Nanobody variants against a DUF1048 protein from Enterococcus villorum

The target was a DUF1048 domain-containing protein from Enterococcus villorum.

Target sequence: MMFRKMIEEKKDWHAYMNRVKKLPEDYQMVYKECRKYFFKVLSVETFQMAECLQEILDLFEEGSTNGKAVLDITGKDIAAFCDGLIESQKY

Starting nanobody (VHH), numbered sequentially along the chain: QVQLVESGGGLVQPRGSLRLSCAASGFTISGNKLSWYRQAPGKEREMVSTILSFLGLTNYSDSVKGRFTISRDNAKNTVYLHMNSLKPEDTAVYYCNARYRGRNPWGQGTQVTVSS

Predicted structure:
């Protein structure tokens, strides 16, 4: 059971990372900047970091599918965008 | 059309067990946050458990830790709440909720009643 659960989680991780790779290049660059920011400000908050990374991918897929530029979604201030996402995840 | 449909509620004795299901349609759960909430009569709706499908990370309210387990089956597009050691104070309508594209779709709820 333990090994099977680990494999299933790895499959979900690989599928998730493949979704990132399918994003347009400008989206991928901003995604990486957001990830760096979350690592800096959320560092040991693994659950919050995962929440934010999942939210960004969902929003970026919608935006890219609709033909938006990535900065139309985030604005020029990437840190402010990320701070807004952190706040939006609170219960 | 995004939809969440809960099932599996019912009447159960104290210390009993029950499994709730939340079937999702209109999106795949594999990359999204799904949560169980509950609302007892006269109380505010409260978070019970959350699962992030990204790494399989889970979170629980203090009142259910060690008794409830959230899980998912991506192939069935379904999230579960396994409830053990049930108490009368667990009596509530249980709701499924997702975070999807900046929105928060809710299910209709399923009643769980724990009586002695």
């Amino acid at each position: 059971m333990m090994f099977r659960k680990m494999i299933e989680e790895k499959k979900d991780w690989h599928a998730y990372m493949n979704r990132v790779k399918k994003l347009p290049e400008d989206y991928q660059m901003v995604y990486k900047e957001c990830r760096k920011y979350f690592f800096k400000v959320l560092s040991v908050e693994t659950f919050q970091m995962a929440e934010c990374l999942q939210e960004i991918l969902d929003l970026f897929e919608e935006g890219s599918t609709n033909g938006k530029a990535v900065l139309d979604i985030t604005g020029k201030d990437i840190a402010a965008f990320c701070d807004g996402l952190i706040e939006s995840q609170k219960y | 059309q995004v939809q969440l449909v809960e099932s599996g509620g019912g009447l159960v004795q104290p210390r009993g067990s029950l499994r709730l299901s939340c079937a999702a349609s209109g999106f795949t759960i594999s990359g999204n946050k799904l949560s169980w909430y509950r609302q007892a009569p006269g109380k505010e709706r409260e978070m019970v458990s959350t699962i992030l499908s990204f790494l399989g990370l889970t979170n629980y309210s203090d009142s259910v830790k060690g008794r409830f387990t959230i899980s998912r089956d991506n192939a069935k597009n379904t999230v579960y709440l396994h409830m053990n050691s049930l108490k009368p104070e667990d009596t509530a309508v249980y709701y499924c909720n997702a975070r999807y594209r900046g929105r928060n779709p809710w299910g209709q709820g399923t009643q769980v009643t724990v009586s002695s």

Every structure and outcome here reflects how a predictive model saw the interface, and none was measured in a laboratory.

1. The variant combining L52I and G56I behaved, in prediction, as a severely compromised binder relative to the starting design, which was the first incumbent. Both positions lie in CDR2. The binder's Leu52 had nestled against Phe47, Ala50 and Glu51 of the target, while Gly56 only grazed target Glu9. The variant could not be placed reliably on the target, so its contacts were unknown. Replacing a glycine with a β-branched residue can strain a loop, but the paired mutations left the cause unresolved. Neither was kept.

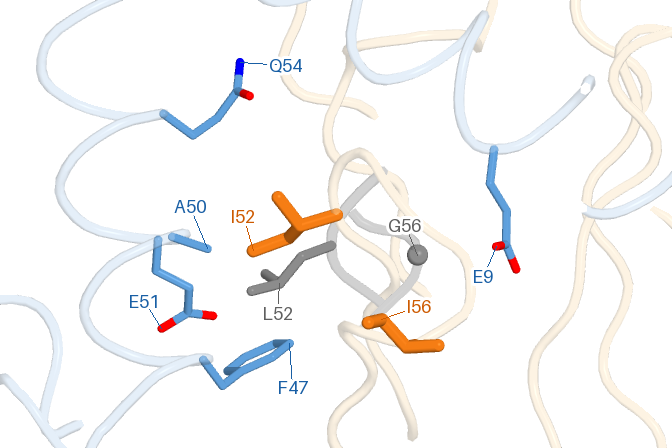
The L52I and G56I sites near target Glu9, Phe47, Ala50, Glu51 and Gln54, with old side chains in gray, new ones in orange and target residues in blue. The close-ups each come from a single predicted structure, whose polar contacts are dashed; some don't hold up in repeat predictions, and the text doesn't count them.

2. In simulations of the complex, the N59D variant was predicted to bind less favorably than the incumbent. Asn59, in the binder's CDR2, had rested against target Phe47. Aspartate has nearly the same shape but adds a negative charge. No trustworthy arrangement of the complex emerged, so there were no new contacts to explain the loss in this sequence background. The incumbent retained Asn59.

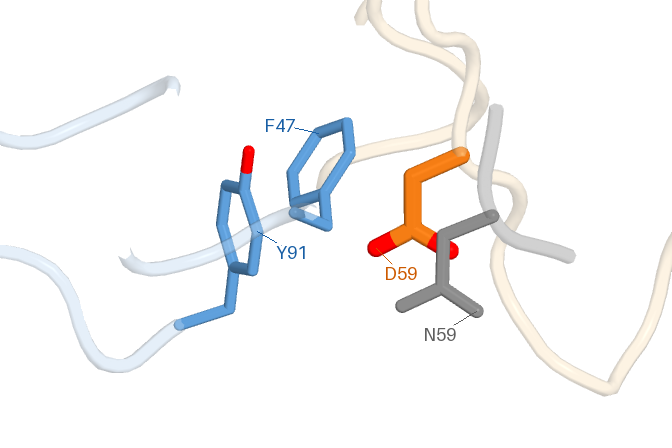
The N59D site with target Phe47 and Tyr91.

3. The predicted binding outcome for G56Y, with the incumbent as the point of comparison, was a loss. The binder's Gly56 had made only marginal contact with target Glu9, and the tyrosine variant gave no dependable binding geometry. Both bulky replacements tried here had now appeared in losing variants, suggesting that this part of CDR2 needed the small size or backbone freedom of glycine. Gly56 stayed.

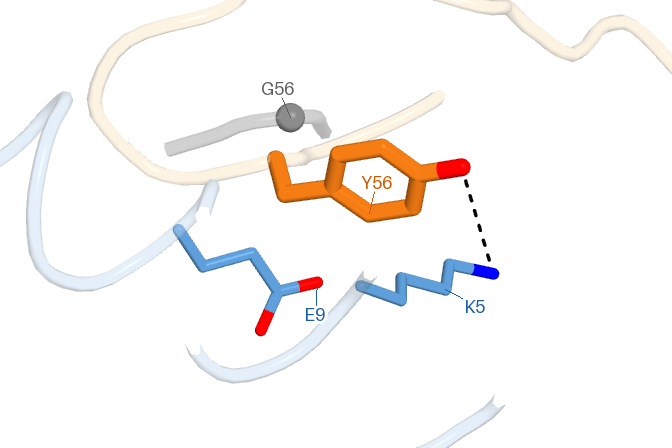
The G56Y site with target Lys5 and Glu9.

4. The G31H variant, set against the incumbent, was predicted to be a stronger binder. In CDR1, Gly31 had scarcely reached target Arg19 and Gln54, whereas histidine laid its ring against Arg19. CDR2 also shifted: the binder's Phe54 gained contact with target Leu53, and its Leu55 exchanged target Trp13 for Ile7. A salt bridge from framework Arg72 to target Asp12 disappeared. The gain plausibly came from filling unused space beside the target's Arg19, perhaps helped by the adjusted CDR2 packing. This variant became the incumbent.

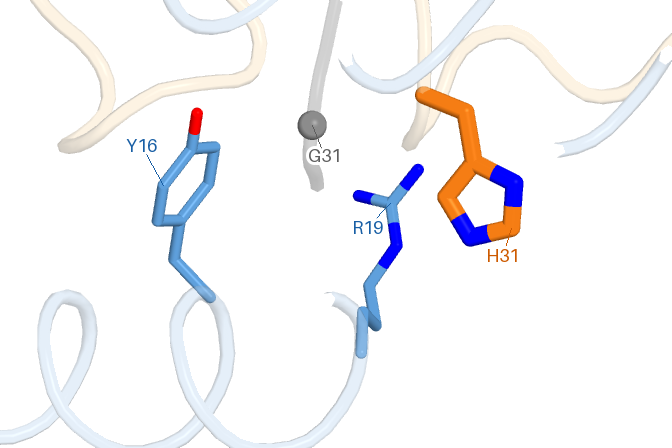
The G31H site with target Tyr16 and Arg19.

5. Entry for H31Y. Predicted outcome: loss of affinity. Tyrosine lay against target Arg19 just as the binder's His31 had, so the contacts did not explain the difference. The smaller imidazole ring, with nitrogens available for hydrogen bonding, may have fitted this polar site better than a longer phenol. An aromatic ring alone was evidently insufficient, and His31 was retained.

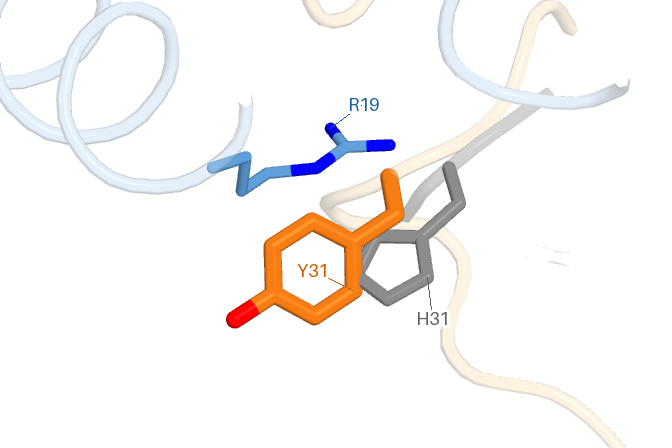
The H31Y site with target Arg19.

6. In the computational screen, N59I was predicted to weaken binding sharply. The binder's Asn59 had contacted target Phe47, which might seem to invite a hydrophobic partner, yet the isoleucine variant could not be positioned with confidence. Its branched shape or lack of a polar tip may have suited the site poorly, although no contacts were available to check this. The mutation was discarded.

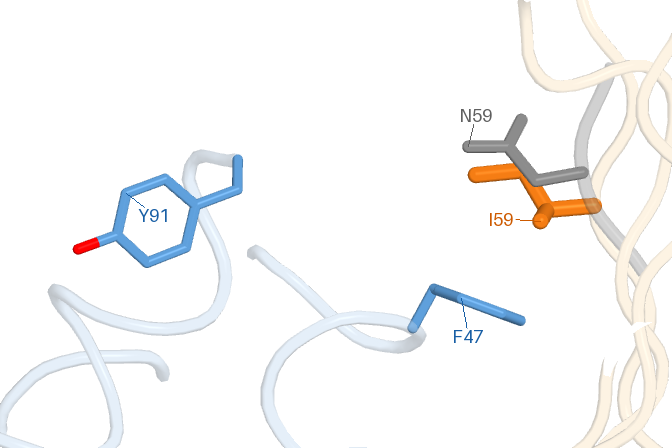
The N59I site with target Phe47 and Tyr91.

7. The variant combining N32H and L55F behaved as an improved binder in the model. In CDR1, His32 only skimmed target Gln54 and Asp58, as Asn32 had. In CDR2, Phe55 preserved the leucine's contacts with target Ile7, Lys10 and Asp12 and also reached Trp13. A broad aromatic side chain is a reasonable partner for isoleucine and tryptophan, and this was the more visible change, but neither mutation was tested alone and the credit could not be divided. Both passed into the new incumbent.

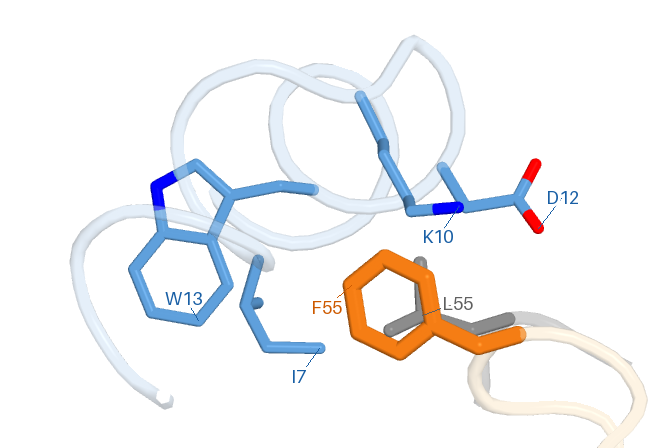
The L55F site with target Ile7, Lys10, Asp12 and Trp13.

8. With the complex simulated, the variant with L52V and L57K was predicted to bind far less favorably than the incumbent. The binder's Leu52 had covered target Phe47, Ala50 and Glu51, and its Leu57 had lain against target Thr46 and Phe47. The variant yielded no reliable complex. Valine shortened one side chain and lysine put a charge on the other, so together they may have undermined the hydrophobic cover over Phe47. Their separate effects were unknown, and both leucines stayed.

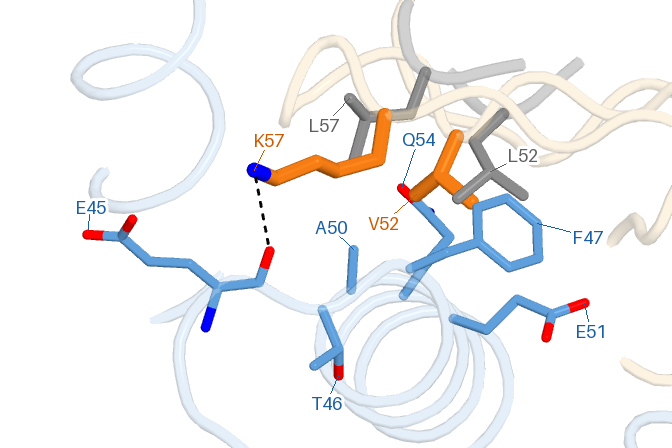
The L52V and L57K sites with target Thr46, Phe47, Ala50 and Glu51.

9. For G102Y, the predicted binding outcome relative to the incumbent was a large loss. Gly102, in CDR3, had hovered at the edge of contact with target Glu55, Asp58 and Leu59. Tyrosine pressed against target Leu59 and Glu62, but the binder's Arg101 lost its backbone hydrogen bond to target Asp58, and His31 lost contact with target Arg19. The ring probably made room for itself by displacing the loop and shifting the binder, at a cost greater than its new contacts repaid. Gly102 was kept.

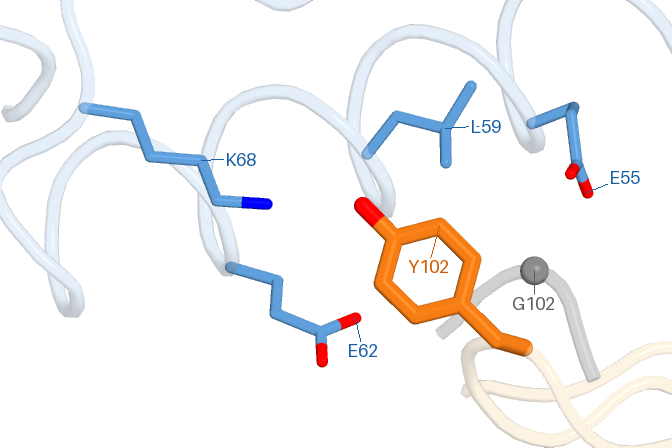
The G102Y site with target Glu55, Leu59, Glu62 and Lys68.

10. Set against the incumbent, the R99Q variant was a weaker predicted binder. Arg99, in CDR3, had lain along target Glu55 and formed a salt bridge with it. Glutamine maintained the contact and offered a hydrogen bond, but could not supply the charge. This suggested that a neutral polar group was an incomplete substitute for a cation on this acidic stretch of target helix. The incumbent kept Arg99.

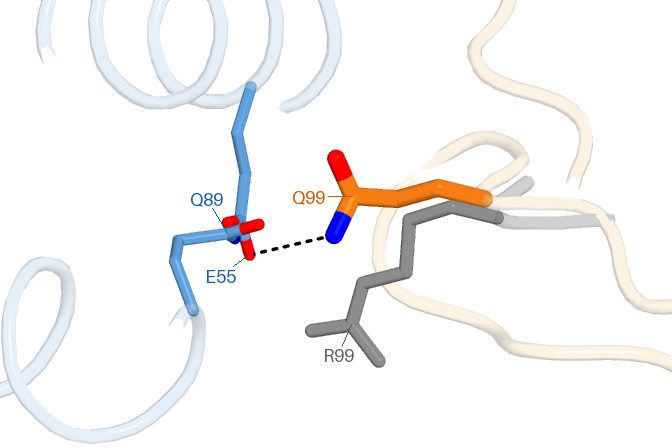
The R99Q site with target Glu55 and Gln89.

11. Entry for T58K with R99L. Predicted outcome: a large loss of affinity. In CDR2, Lys58 remained as peripheral to target Phe47 as Thr58 had been. In CDR3, Leu99 touched target Glu55 and Asp58, but the salt bridge was gone. Elsewhere, the binder's Leu52 gained contact with target Gln54, while His31 lost target Arg19 and Lys33 lost its hydrogen bond to target Gln89. Placing a hydrocarbon against carboxylates was a likely liability, consistent with R99Q, though T58K may also have contributed. Neither mutation advanced.

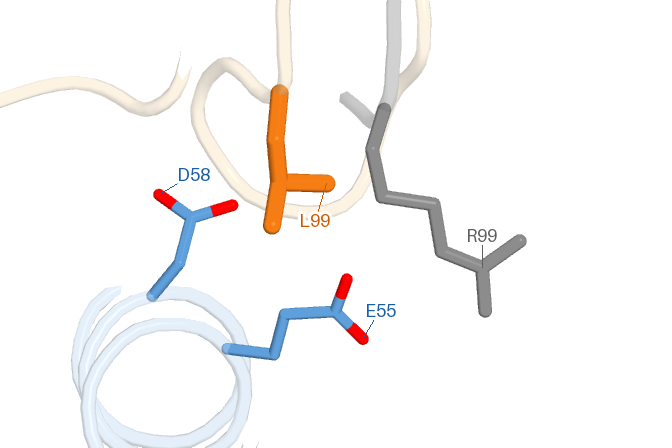
The R99L site with target Glu55 and Asp58.

12. N59D, screened again on an incumbent that now carried His31, His32 and Phe55, was predicted to strengthen binding. Asp59 kept the asparagine's contact with target Phe47 and added a hydrogen bond to target Tyr91, whose hydroxyl is a natural partner for a carboxylate. The binder's Phe55 gained target Tyr16 and Ala50, and Arg101 formed a salt bridge with target Asp58. Meanwhile, the binder's Ser53 lost its hydrogen bonds to target Gln54, and Phe54 lost target Ala50. The same mutation had fared worse in variant 2, so its value appeared to depend on context, perhaps because the intervening mutations had settled the binder enough for aspartate to find a partner. It was carried forward.

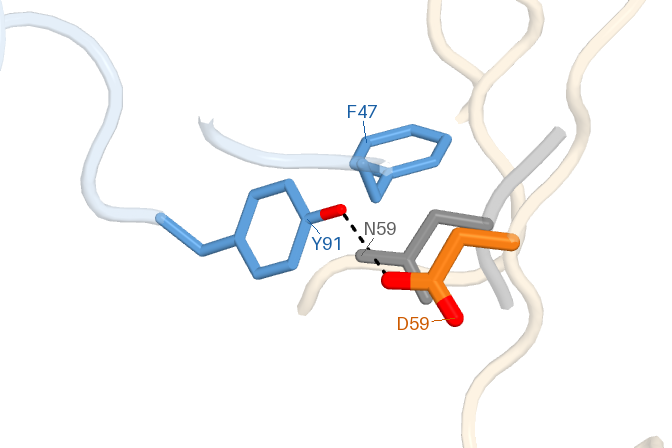
The N59D site with target Phe47 and Tyr91.

13. The variant combining L52I and R101H behaved, in prediction, as a binder roughly equivalent to the incumbent. Ile52 preserved the leucine's contacts with target Phe47, Ala50 and Glu51 and extended to Gln54. In CDR3, His101 kept the backbone hydrogen bond to target Asp58 and the contact with Glu62, but replaced the arginine's salt bridge to Asp58 with hydrogen bonds to both acids. Isoleucine thus seemed tolerable at position 52 in this background, pointing tentatively to G56I as the problem in variant 1. The incumbent was unchanged.

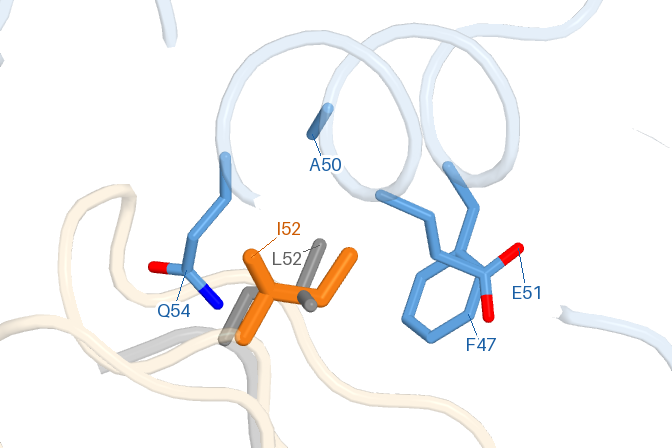
The L52I site with target Phe47, Ala50, Glu51 and Gln54.

14. In simulations of the complex, the F54S variant was predicted to bind more favorably than the incumbent. The binder's Phe54, in CDR2, had leaned on target Tyr16 and Gln54. Serine gave up Tyr16 but stayed against Gln54 and hydrogen-bonded to it through both backbone and side chain. The binder's Ser53 recovered its backbone hydrogen bond to Gln54, Phe55 also reached that glutamine, and His32 settled against target Asp58. A small polar residue probably let the loop sit closer to the helix while satisfying the glutamine's amide. This variant became the incumbent.

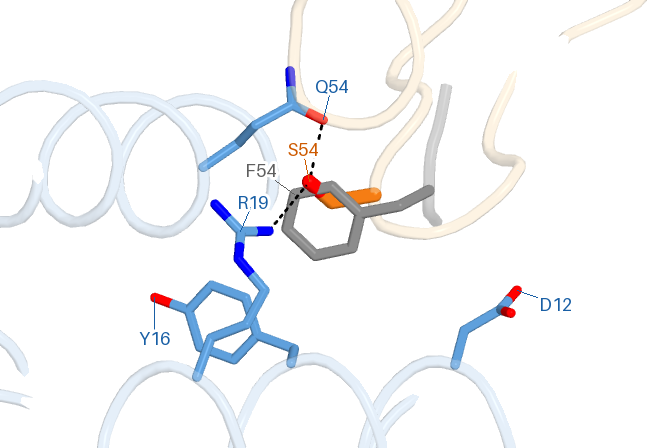
The F54S site with target Asp12, Tyr16, Arg19 and Gln54.

15. The predicted outcome for R101H alone, compared with the incumbent, was a wash. The binder's Arg101 had formed salt bridges with target Asp58 and Glu62. Histidine hydrogen-bonded to both instead, retaining the backbone bond to Asp58 and the contact with Glu62, while the binder's His32 slipped away from Asp58. As in variant 13, polar contacts appeared sufficient here, in contrast to the apparent need for charge at position 99. Arg101 remained.

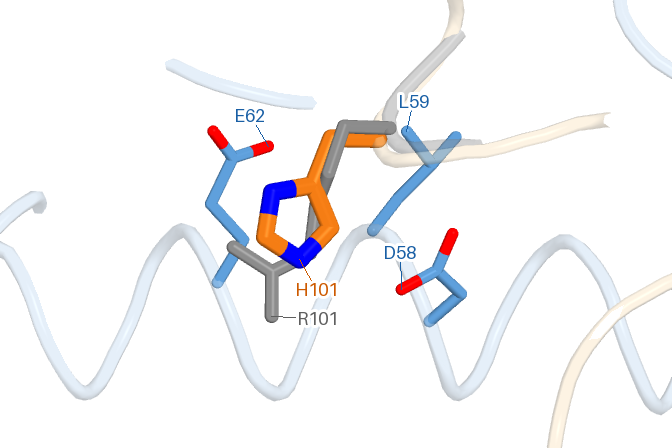
The R101H site with target Asp58, Leu59 and Glu62.

16. The Y100L variant, set against the incumbent, was predicted to be a much weaker binder. Tyr100, in CDR3, had only brushed target Asp58, yet its replacement left the model without a credible binding geometry. So slight a contact did not account for the loss. The tyrosine may instead have supported the loop shape that presented the binder's Arg99 and Arg101. The mutation was dropped.

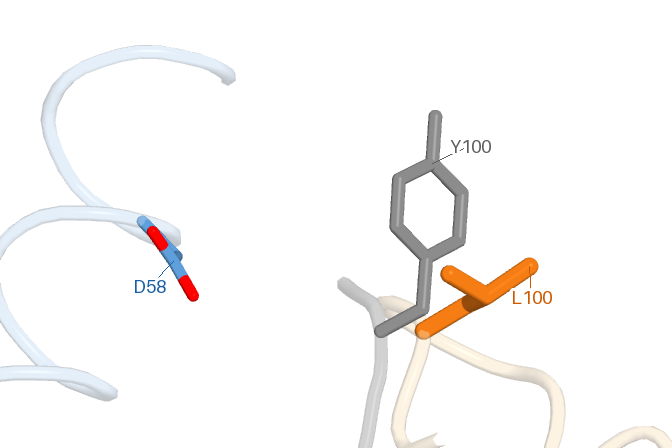
The Y100L site with target Asp58.

The best design overall was variant 14, carrying G31H, N32H, F54S, L55F and N59D. It was predicted to bind far better than the starting nanobody, and its interface was modelled with confidence.

Final sequence: QVQLVESGGGLVQPRGSLRLSCAASGFTISHHKLSWYRQAPGKEREMVSTILSSFGLTDYSDSVKGRFTISRDNAKNTVYLHMNSLKPEDTAVYYCNARYRGRNPWGQGTQVTVSS

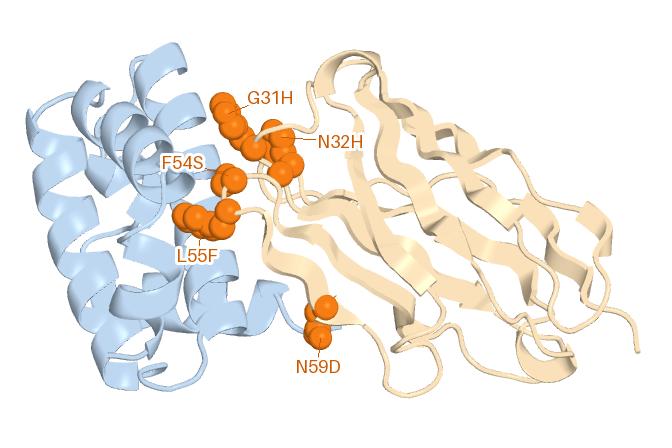
The whole final complex, with the target in pale blue, the binder in pale orange and side chains that differ from the start as orange spheres.

The predictions favored a binder with a hydrophobic CDR2 surface and well-placed polar groups around it. Binder Leu52 and Leu57, assisted by Thr50, covered target Phe47, and isoleucine appeared acceptable at 52. Phenylalanine at binder position 55, introduced together with His32, ended up against target Ile7, Trp13, Tyr16, Ala50, Leu53 and Gln54. Beside it, the model preferred serine to phenylalanine at binder position 54, where it joined Ser53 in hydrogen bonding to target Gln54. Histidine was favored at binder position 31, facing target Arg19. Aspartate at binder position 59, against target Phe47, helped only in the later background, and its hydrogen bond to target Tyr91 was not evident in the final model.

Along the target's acidic helix, the predictions favored complementary charge or hydrogen bonding. Binder Lys33 paired with target Glu51, binder Arg99 with target Glu55, and either arginine or histidine at binder position 101 with target Asp58 and Glu62. They argued against neutralizing Arg99, shortening Leu52 while charging Leu57, or placing tyrosine at 31 or isoleucine at 59. They also disfavored bulky replacements for the binder's Gly56 and Gly102 and leucine in place of Tyr100, all positions that hardly met the target but may have held the binding loops in shape.